# Side-chain swaps in a nanobody against a winged helix-turn-helix protein

A helix that displays arginine and lysine among small nonpolar residues poses an awkward chemical problem. A binder must cover the nonpolar surface without stranding the charges beside it, and the neighbouring strand and loops add polar groups that need partners of their own. Such was the site on the target, a winged helix-turn-helix domain-containing protein from Lactobacillaceae. Structures and binding outcomes alike were computed, and none was measured.

Target sequence: MCPFRTYTVDCKINPNSVRINFTIYHNYYNGELTINFDSQTVKVNQNEIHLTPTEYKVLIILAENTSRVLTHRYLLKEVWGTESVEDTSSLRVTIATLRKKIEVNTQNQYIKTHIGVGYQMVQLDS

Starting nanobody: QVQLVESGGGLVQVGGSLRLSCVVSGSISDISYIGWYRQAPGKRREMVADIIINGNIDYAGSVKGRFTISRDNAKKTSYLQMNNVKPEDTGVYYCRLISDISYWGQGTQVTVSS

Folding the sequences together gives this model.
Amino acid sequence: MCPFRTYTVDCKINPNSVRINFTIYHNYYNGELTINFDSQTVKVNQNEIHLTPTEYKVLIILAENTSRVLTHRYLLKEVWGTESVEDTSSLRVTIATLRKKIEVNTQNQYIKTHIGVGYQMVQLDS
Amino acid sequence: QVQLVESGGGLVQVGGSLRLSCVVSGSISDISYIGWYRQAPGKRREMVADIIINGNIDYAGSVKGRFTISRDNAKKTSYLQMNNVKPEDTGVYYCRLISDISYWGQGTQVTVSS
């Protein structure tokens, strides 16, 4: 086992550092959604969308994990720093406002709610 | 299978009023957003009014003070009251509902005649 913090130079089971290094550091593309991570610019169909810092943080976590269902607990911890799922209201509001802003037509269904579980960024082809 | 059915559209004279309705059919739970949008020919679909799960209501600047969004949770119905309509309010009006995914109605035409 090669934990990345402990073995920085010679990790023999580490072909996956190539996938970490490059594909998501600069731009993310999903259908008409574009995220530039350097400038923190979000566009849908070439129109810039203004997000709050919290909305942006939720968006990039979902985008970095595209196709994976992320639980309420995970998102609450990563964005709000809480270990409890007793109050999901801030997350639910943030997801609702985020979807309002990026899902601007019937073709752009980016975020799926898994009721009782969490949320998923769906990869769109066009 | 969830369907949104808009009604109440039609021809209205400048300065007049219309009330649009959107009824949800089918099984739906965990509604987080209810909205009304419109699209004029050759333009992008734009938000007109919405209600978010925390109760906040927002209006487009061009309709503020003239339009009112409301809902009846028991009937799973949303309404858009359009007062003092102007020619620029002409377009197809869509209701939107967010639960597991974003649902859109098929639209109802509103035409403001001078």

Residues are numbered sequentially along each chain, without an antibody numbering scheme. At the start, the nanobody's CDR1 and CDR2 loops met the target helix at V93 and K100, while CDR3 hydrogen-bonded to the target from R99 to T113. Each design was made from, and compared with, the best one so far, called the incumbent.

## I98R

The first design swapped I98 in the binder's CDR3, which had rested against target R99. Predicted binding was stronger, and this became the incumbent.

R98 formed a salt bridge with target E103, hydrogen-bonded to the backbone of I111 and lay against R99 and Q109. Reaching polar partners that isoleucine could not use probably outweighed the proximity of two positive charges. The pose also shifted: binder D30 and S32 gained hydrogen bonds to target T113 and R99, respectively, while binder R96 lost its bonds to the target backbone.

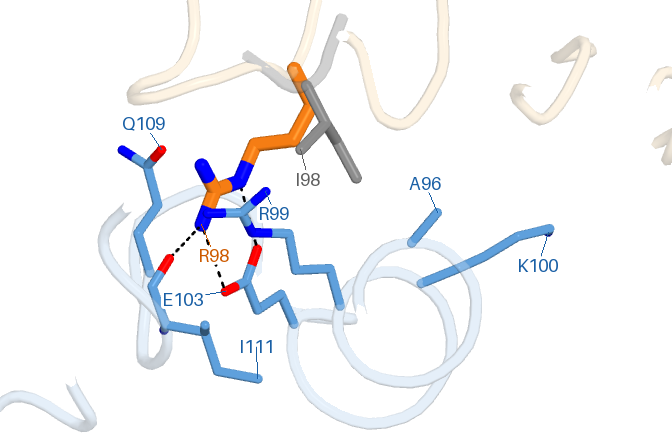
I98R near target R99, E103, Q109 and I111, with the old side chain gray, the new one orange and target residues blue. These views use one predicted model apiece and draw its polar contacts as dashes; the description keeps to bonds found in a majority of the models.

## I53L/R96Y

Binder I53 in CDR2 had contacted target V93, while R96 in CDR3 now only grazed target E103, T106 and Q109. Swapping both was predicted to boost binding, and the pair was carried forward.

L53 spread across target R92, V93 and A96, and Y96 settled against target T106. Binder I52 also reached target A96, although binder D58 lost a contact with K100. Fuller coverage of the helix's nonpolar patch may have helped, but neither swap was tested alone.

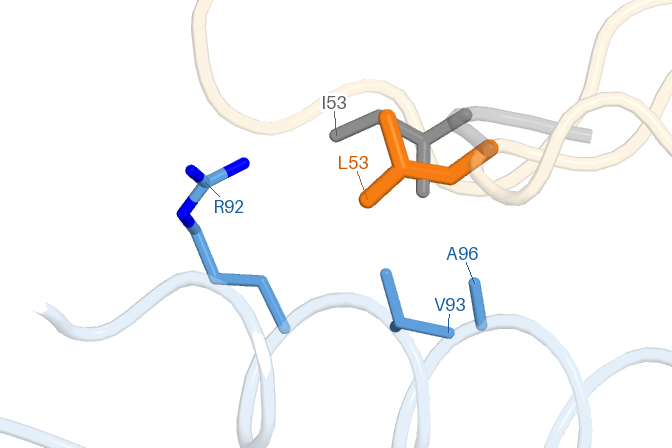
I53L beside target R92, V93 and A96.

## D30S

In CDR1, binder D30 lay at the fringe of target R92 and T113. Serine in its place gave weaker predicted binding, so aspartate stayed.

S30 kept only a marginal contact with R92. A negative charge can attract arginine without close contact, and losing that attraction was a plausible cost.

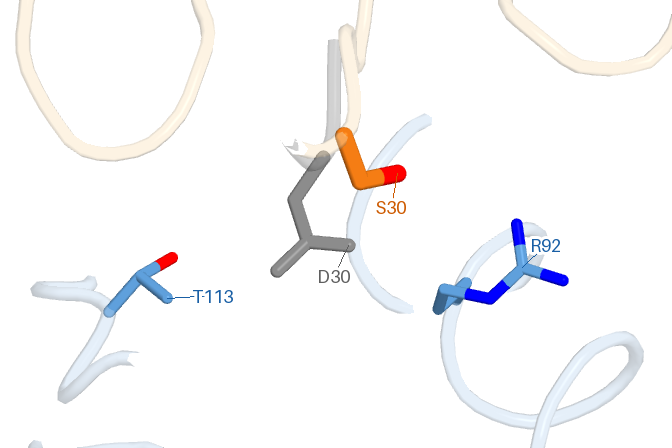
D30S near target R92 and T113.

## S29A/L53P/D100L

This design altered every binding loop. Binder S29 had skimmed target I115, L53 had covered R92, V93 and A96, and binder D100 had leaned on target T113. Predicted binding fell sharply, and the swaps were discarded.

No reliable complex emerged. Proline could have distorted CDR2, and leucine removed a negative charge near a basic surface, but the individual effects could not be separated.

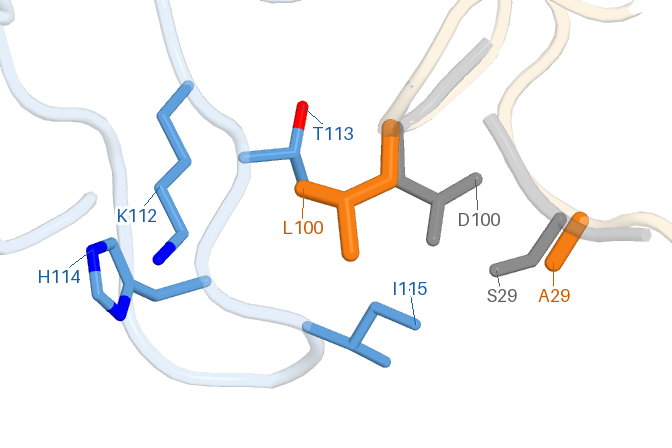
D100L and S29A laid onto the earlier pose, near target K112, T113, H114 and I115.

## Y96R/S102T

Both swaps lay in CDR3, where binder Y96 had touched target T106 and the backbone of S102 had hydrogen-bonded to target Q109. Together they were predicted to diminish binding greatly, leaving the incumbent in place.

T102 kept the backbone bond and engaged Q109 further, but R96 only brushed target E103, V104 and T106. Binder Y37, I52 and D100 lost their contacts with target T106, A96 and T113, respectively. The local gain seemed to come with a looser fit overall, for which neither swap could be singled out.

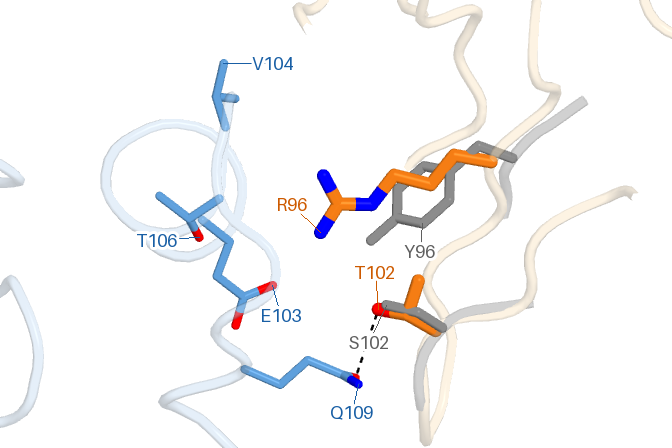
S102T and Y96R near target E103, V104, T106 and Q109.

## S99W

Binder S99 in CDR3 had used its backbone to hydrogen-bond to target R99. With tryptophan there, predicted binding was much weaker, and the design was set aside.

W99 preserved that bond and reached target I115, while binder D30 gained a salt bridge with target R92. These apparently favorable contacts did not explain the result.

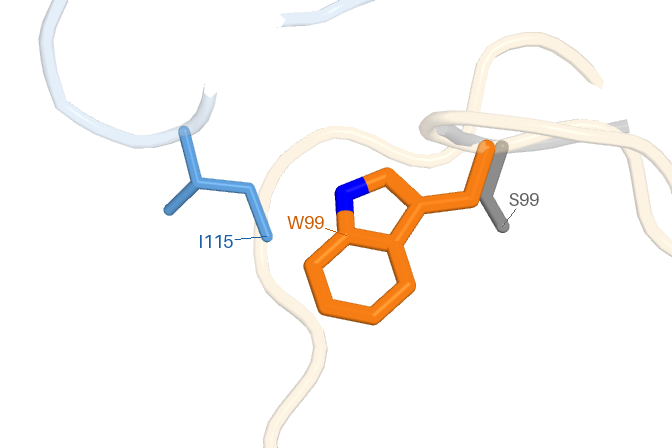
S99W beside target I115.

## S32E/R98V/S102T

Binder S32 in CDR1 had touched target A96 and hydrogen-bonded to R99. R98 had linked target E103 to the I111 backbone, and S102 had bonded to target Q109. Swapping all three caused a large drop in predicted binding, and the incumbent stood.

The complex could not be modelled with confidence. Valine could not reproduce the polar bonds of R98, a likely liability, though the other swaps may also have contributed.

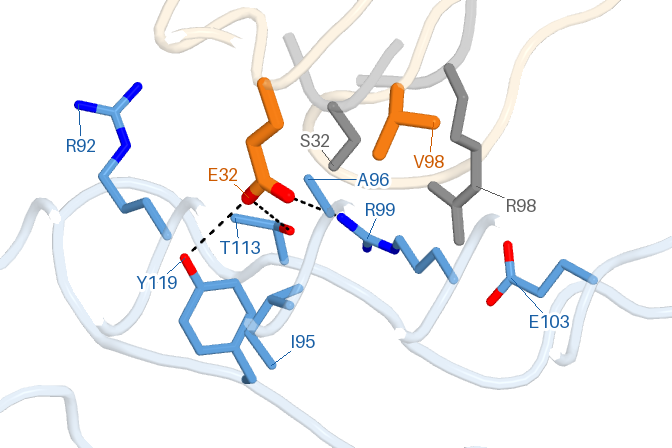
S32E and R98V near target R92, A96, R99, E103 and T113.

## S32D/I101N

Here aspartate replaced binder S32, the neighbour of target A96 and R99, and asparagine replaced CDR3's I101, which had scarcely met target Q109. Binding was predicted to be far weaker, and the pair was dropped.

D32 stayed against target A96 and formed a salt bridge with R99, binder D30 paired with target R92, and N101 remained peripheral. However, binder R98 lost its contact with Q109, S102 lost its backbone bond to that same target residue, and I52 left target A96. The new ion pairs may not have repaid those losses.

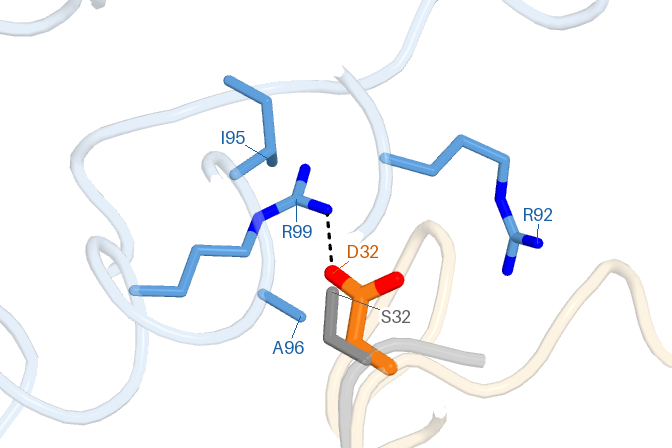
S32D beside target R92, I95, A96 and R99.

## Y33N/L53K/N54V

All three binder residues faced the target helix: Y33 of CDR1 lay against R99 and K100, L53 against R92, V93 and A96, and N54 of CDR2 against V93. The swaps greatly diminished predicted binding and were not retained.

The model found no dependable pose. Losing an aromatic ring and placing lysine near target R92 were both plausible penalties, but the valine could equally have been responsible.

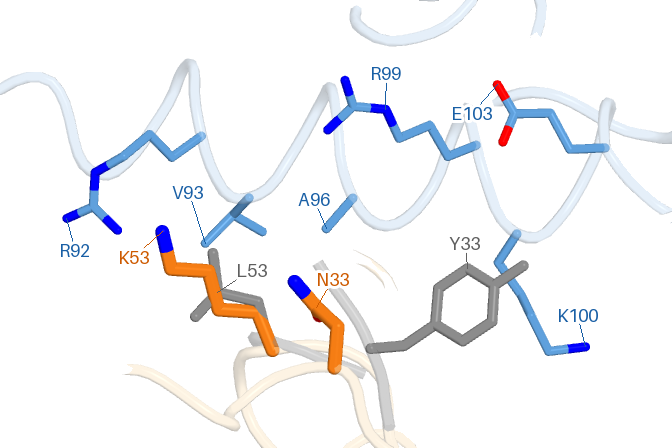
L53K and Y33N laid onto the earlier pose, near target R92, V93, A96, R99 and K100.

## Y33T/N54R/Y96E

Binder Y33 had adjoined target R99 and K100, N54 had met target V93, and Y96 had met target T106. Predicted binding was again far weaker than the incumbent's, which was kept.

The binder's placement was too uncertain to assign contacts. Threonine offered less surface than tyrosine for the long target side chains, and arginine added positive charge beside a basic helix, but no single cause was established.

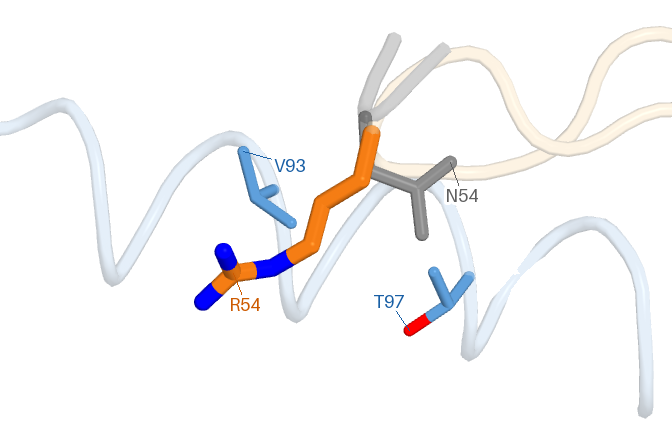
N54R laid onto the earlier pose, near target V93 and T97.

## S32D/Y96R/S99W

This design combined swaps at binder S32, which had contacted target A96 and R99, Y96, which had touched target T106, and S99, whose backbone had bonded to target R99. Predicted binding was stronger, and all three passed into the new incumbent.

D32 now formed a salt bridge with target R92, as did binder D30. R96 rested against target T106, and W99 touched target I115 while its backbone bonded to both R99 and T113. Binder L53 gave up target A96, and I52 gave up K100.

Each swap had previously appeared in a much poorer design, so their value seemed to depend on one another. In S32D/I101N, D32 had paired with target R99, and S99W alone had lacked the bond to T113. The combination may have allowed CDR1 and CDR3 to settle compatibly.

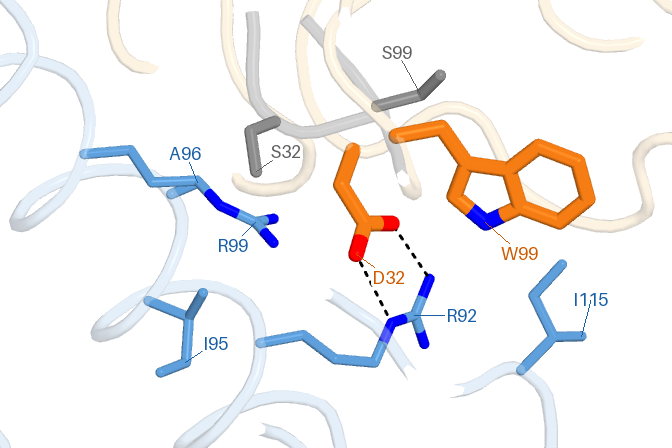
S32D and S99W near target R92, A96, R99 and I115.

## D32N

Asparagine replaced binder D32, which had been paired with target R92. This single swap was predicted to diminish binding severely, and D32 was retained.

No credible pose remained. Because asparagine has nearly the shape of aspartate but no charge, the result suggested that this arrangement relied on the salt bridge.

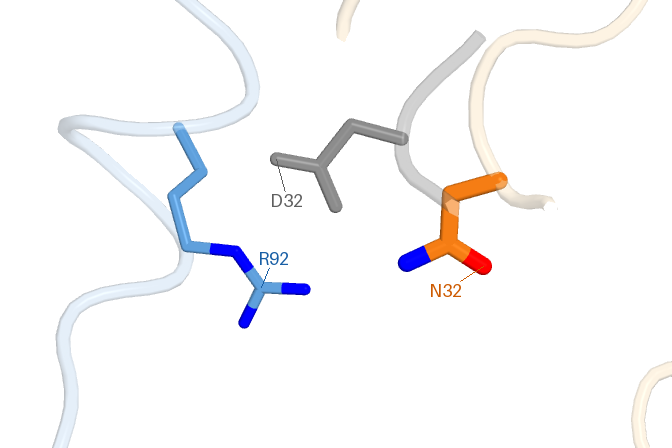
D32N laid onto the earlier pose, beside target R92.

## I52K/L53Q

In CDR2, binder I52 had covered target A96, and L53 had covered R92 and V93. The double swap made predicted binding much weaker and was rejected.

The prediction did not settle on a trustworthy complex. Polar side chains were probably poor partners for the nonpolar patch, and lysine may also have been repelled by the basic helix.

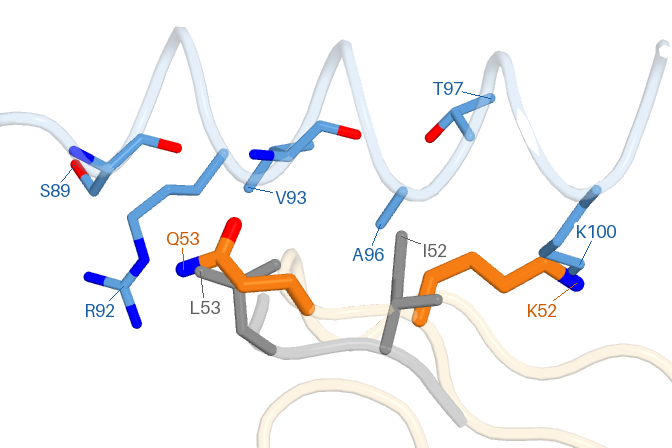
I52K and L53Q laid onto the earlier pose, near target R92, V93, A96 and K100.

## R98Y

Binder R98 had lain along target R99 and Q109, bonding to E103 and the I111 backbone. Tyrosine brought a steep decline in predicted binding, so arginine remained.

Y98 instead contacted target A96 and R99 and hydrogen-bonded to the K100 backbone. Binder Y37 and I52 lost their contacts with target T106 and A96, although binder D100 gained a backbone bond to target T113. Like isoleucine and valine, tyrosine could not form the E103 salt bridge, which probably helped anchor CDR3.

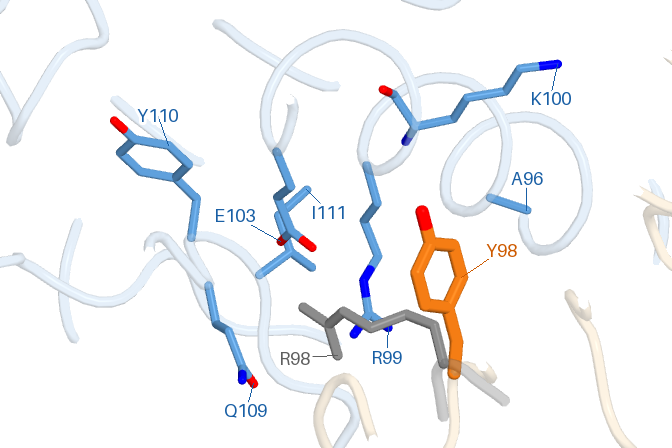
R98Y among target A96, R99, K100, E103 and I111.

## N54V

Binder N54, which had touched target V93, was now swapped alone. Predicted binding was far weaker, and the incumbent was unchanged.

There was no convincing pose to inspect. Valine might have seemed a natural partner for V93, so the contact did not explain the outcome. Asparagine may have supported a CDR2 turn that a branched residue could not.

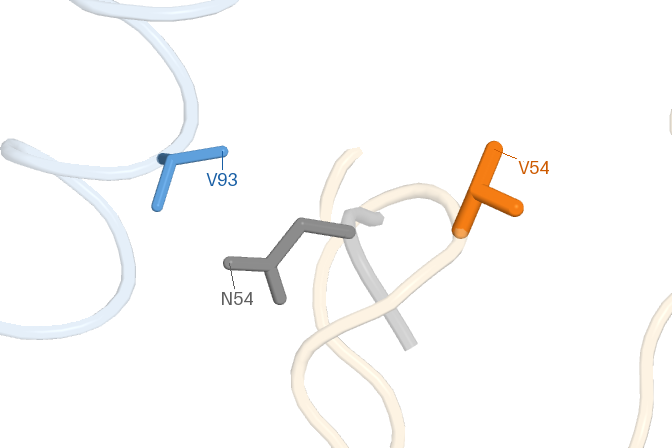
N54V laid onto the earlier pose, beside target V93.

## D50E/R96N

Binder D50 in CDR2 had formed a salt bridge with target K100, and R96 had rested against target T106. These swaps were predicted to weaken binding greatly, and neither was adopted.

The resulting complex was too uncertain to interpret. Glutamate kept the charge but may have been too long, while asparagine may have fallen short of T106.

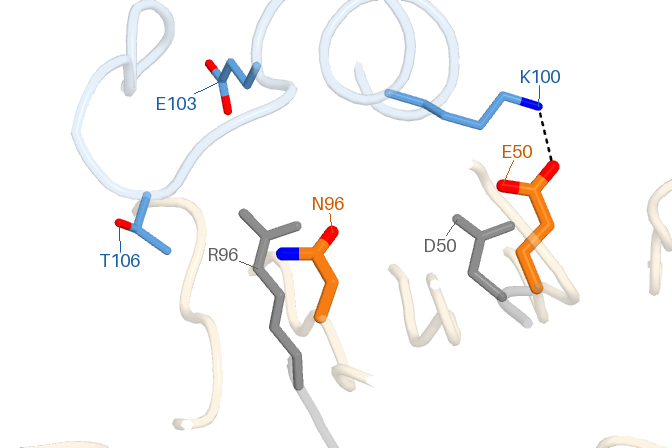
D50E and R96N near target K100, E103 and T106.

## The final design

The best design overall came from S32D/Y96R/S99W. It differed from the start by S32D/I53L/I98R/S99W, position 96 having returned to arginine. Its interface was confidently modelled, and its predicted binding was far stronger than the starting nanobody's.

Final sequence: QVQLVESGGGLVQVGGSLRLSCVVSGSISDIDYIGWYRQAPGKRREMVADIILNGNIDYAGSVKGRFTISRDNAKKTSYLQMNNVKPEDTGVYYCRLRWDISYWGQGTQVTVSS

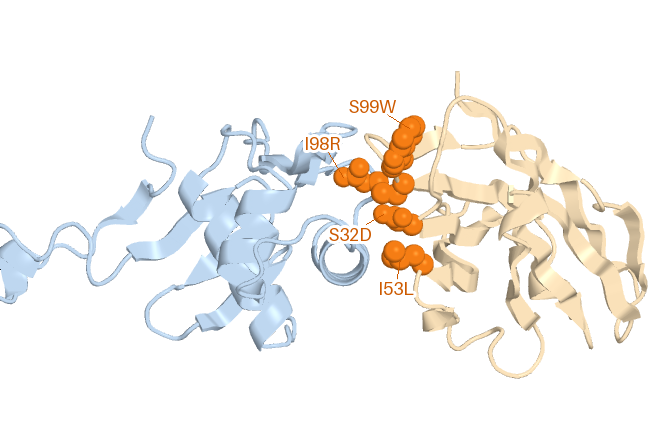
The final complex, with the target pale blue, the binder pale orange and side chains that differ from the start as orange spheres.

## What the predictions favored

The predictions favored acidic partners for the basic helix: binder D30 and D32 at target R92, and D50 and D58 at target K100, with binder Y33 alongside. Between those charges, nonpolar I52 and L53 covered target A96 and V93, next to an asparagine at binder position 54. In CDR3, arginine was preferred at position 98, where it reached target E103 and the I111 backbone. Binder W99 contacted target I115 but was favored only together with D32 and R96. Binder S102 bonded to target Q109, while R96 and framework residues Y37 and W104 surrounded target T106.

The clearest changes to avoid were removing the charge at binder position 30 or 32, tyrosine at 98 and valine at 54. Polar or basic residues at 52 and 53 and smaller ones at 33 also fared poorly, though only in combinations. Added contacts alone did not guarantee stronger predicted binding, and the favored design engaged the helix, strand and loops together.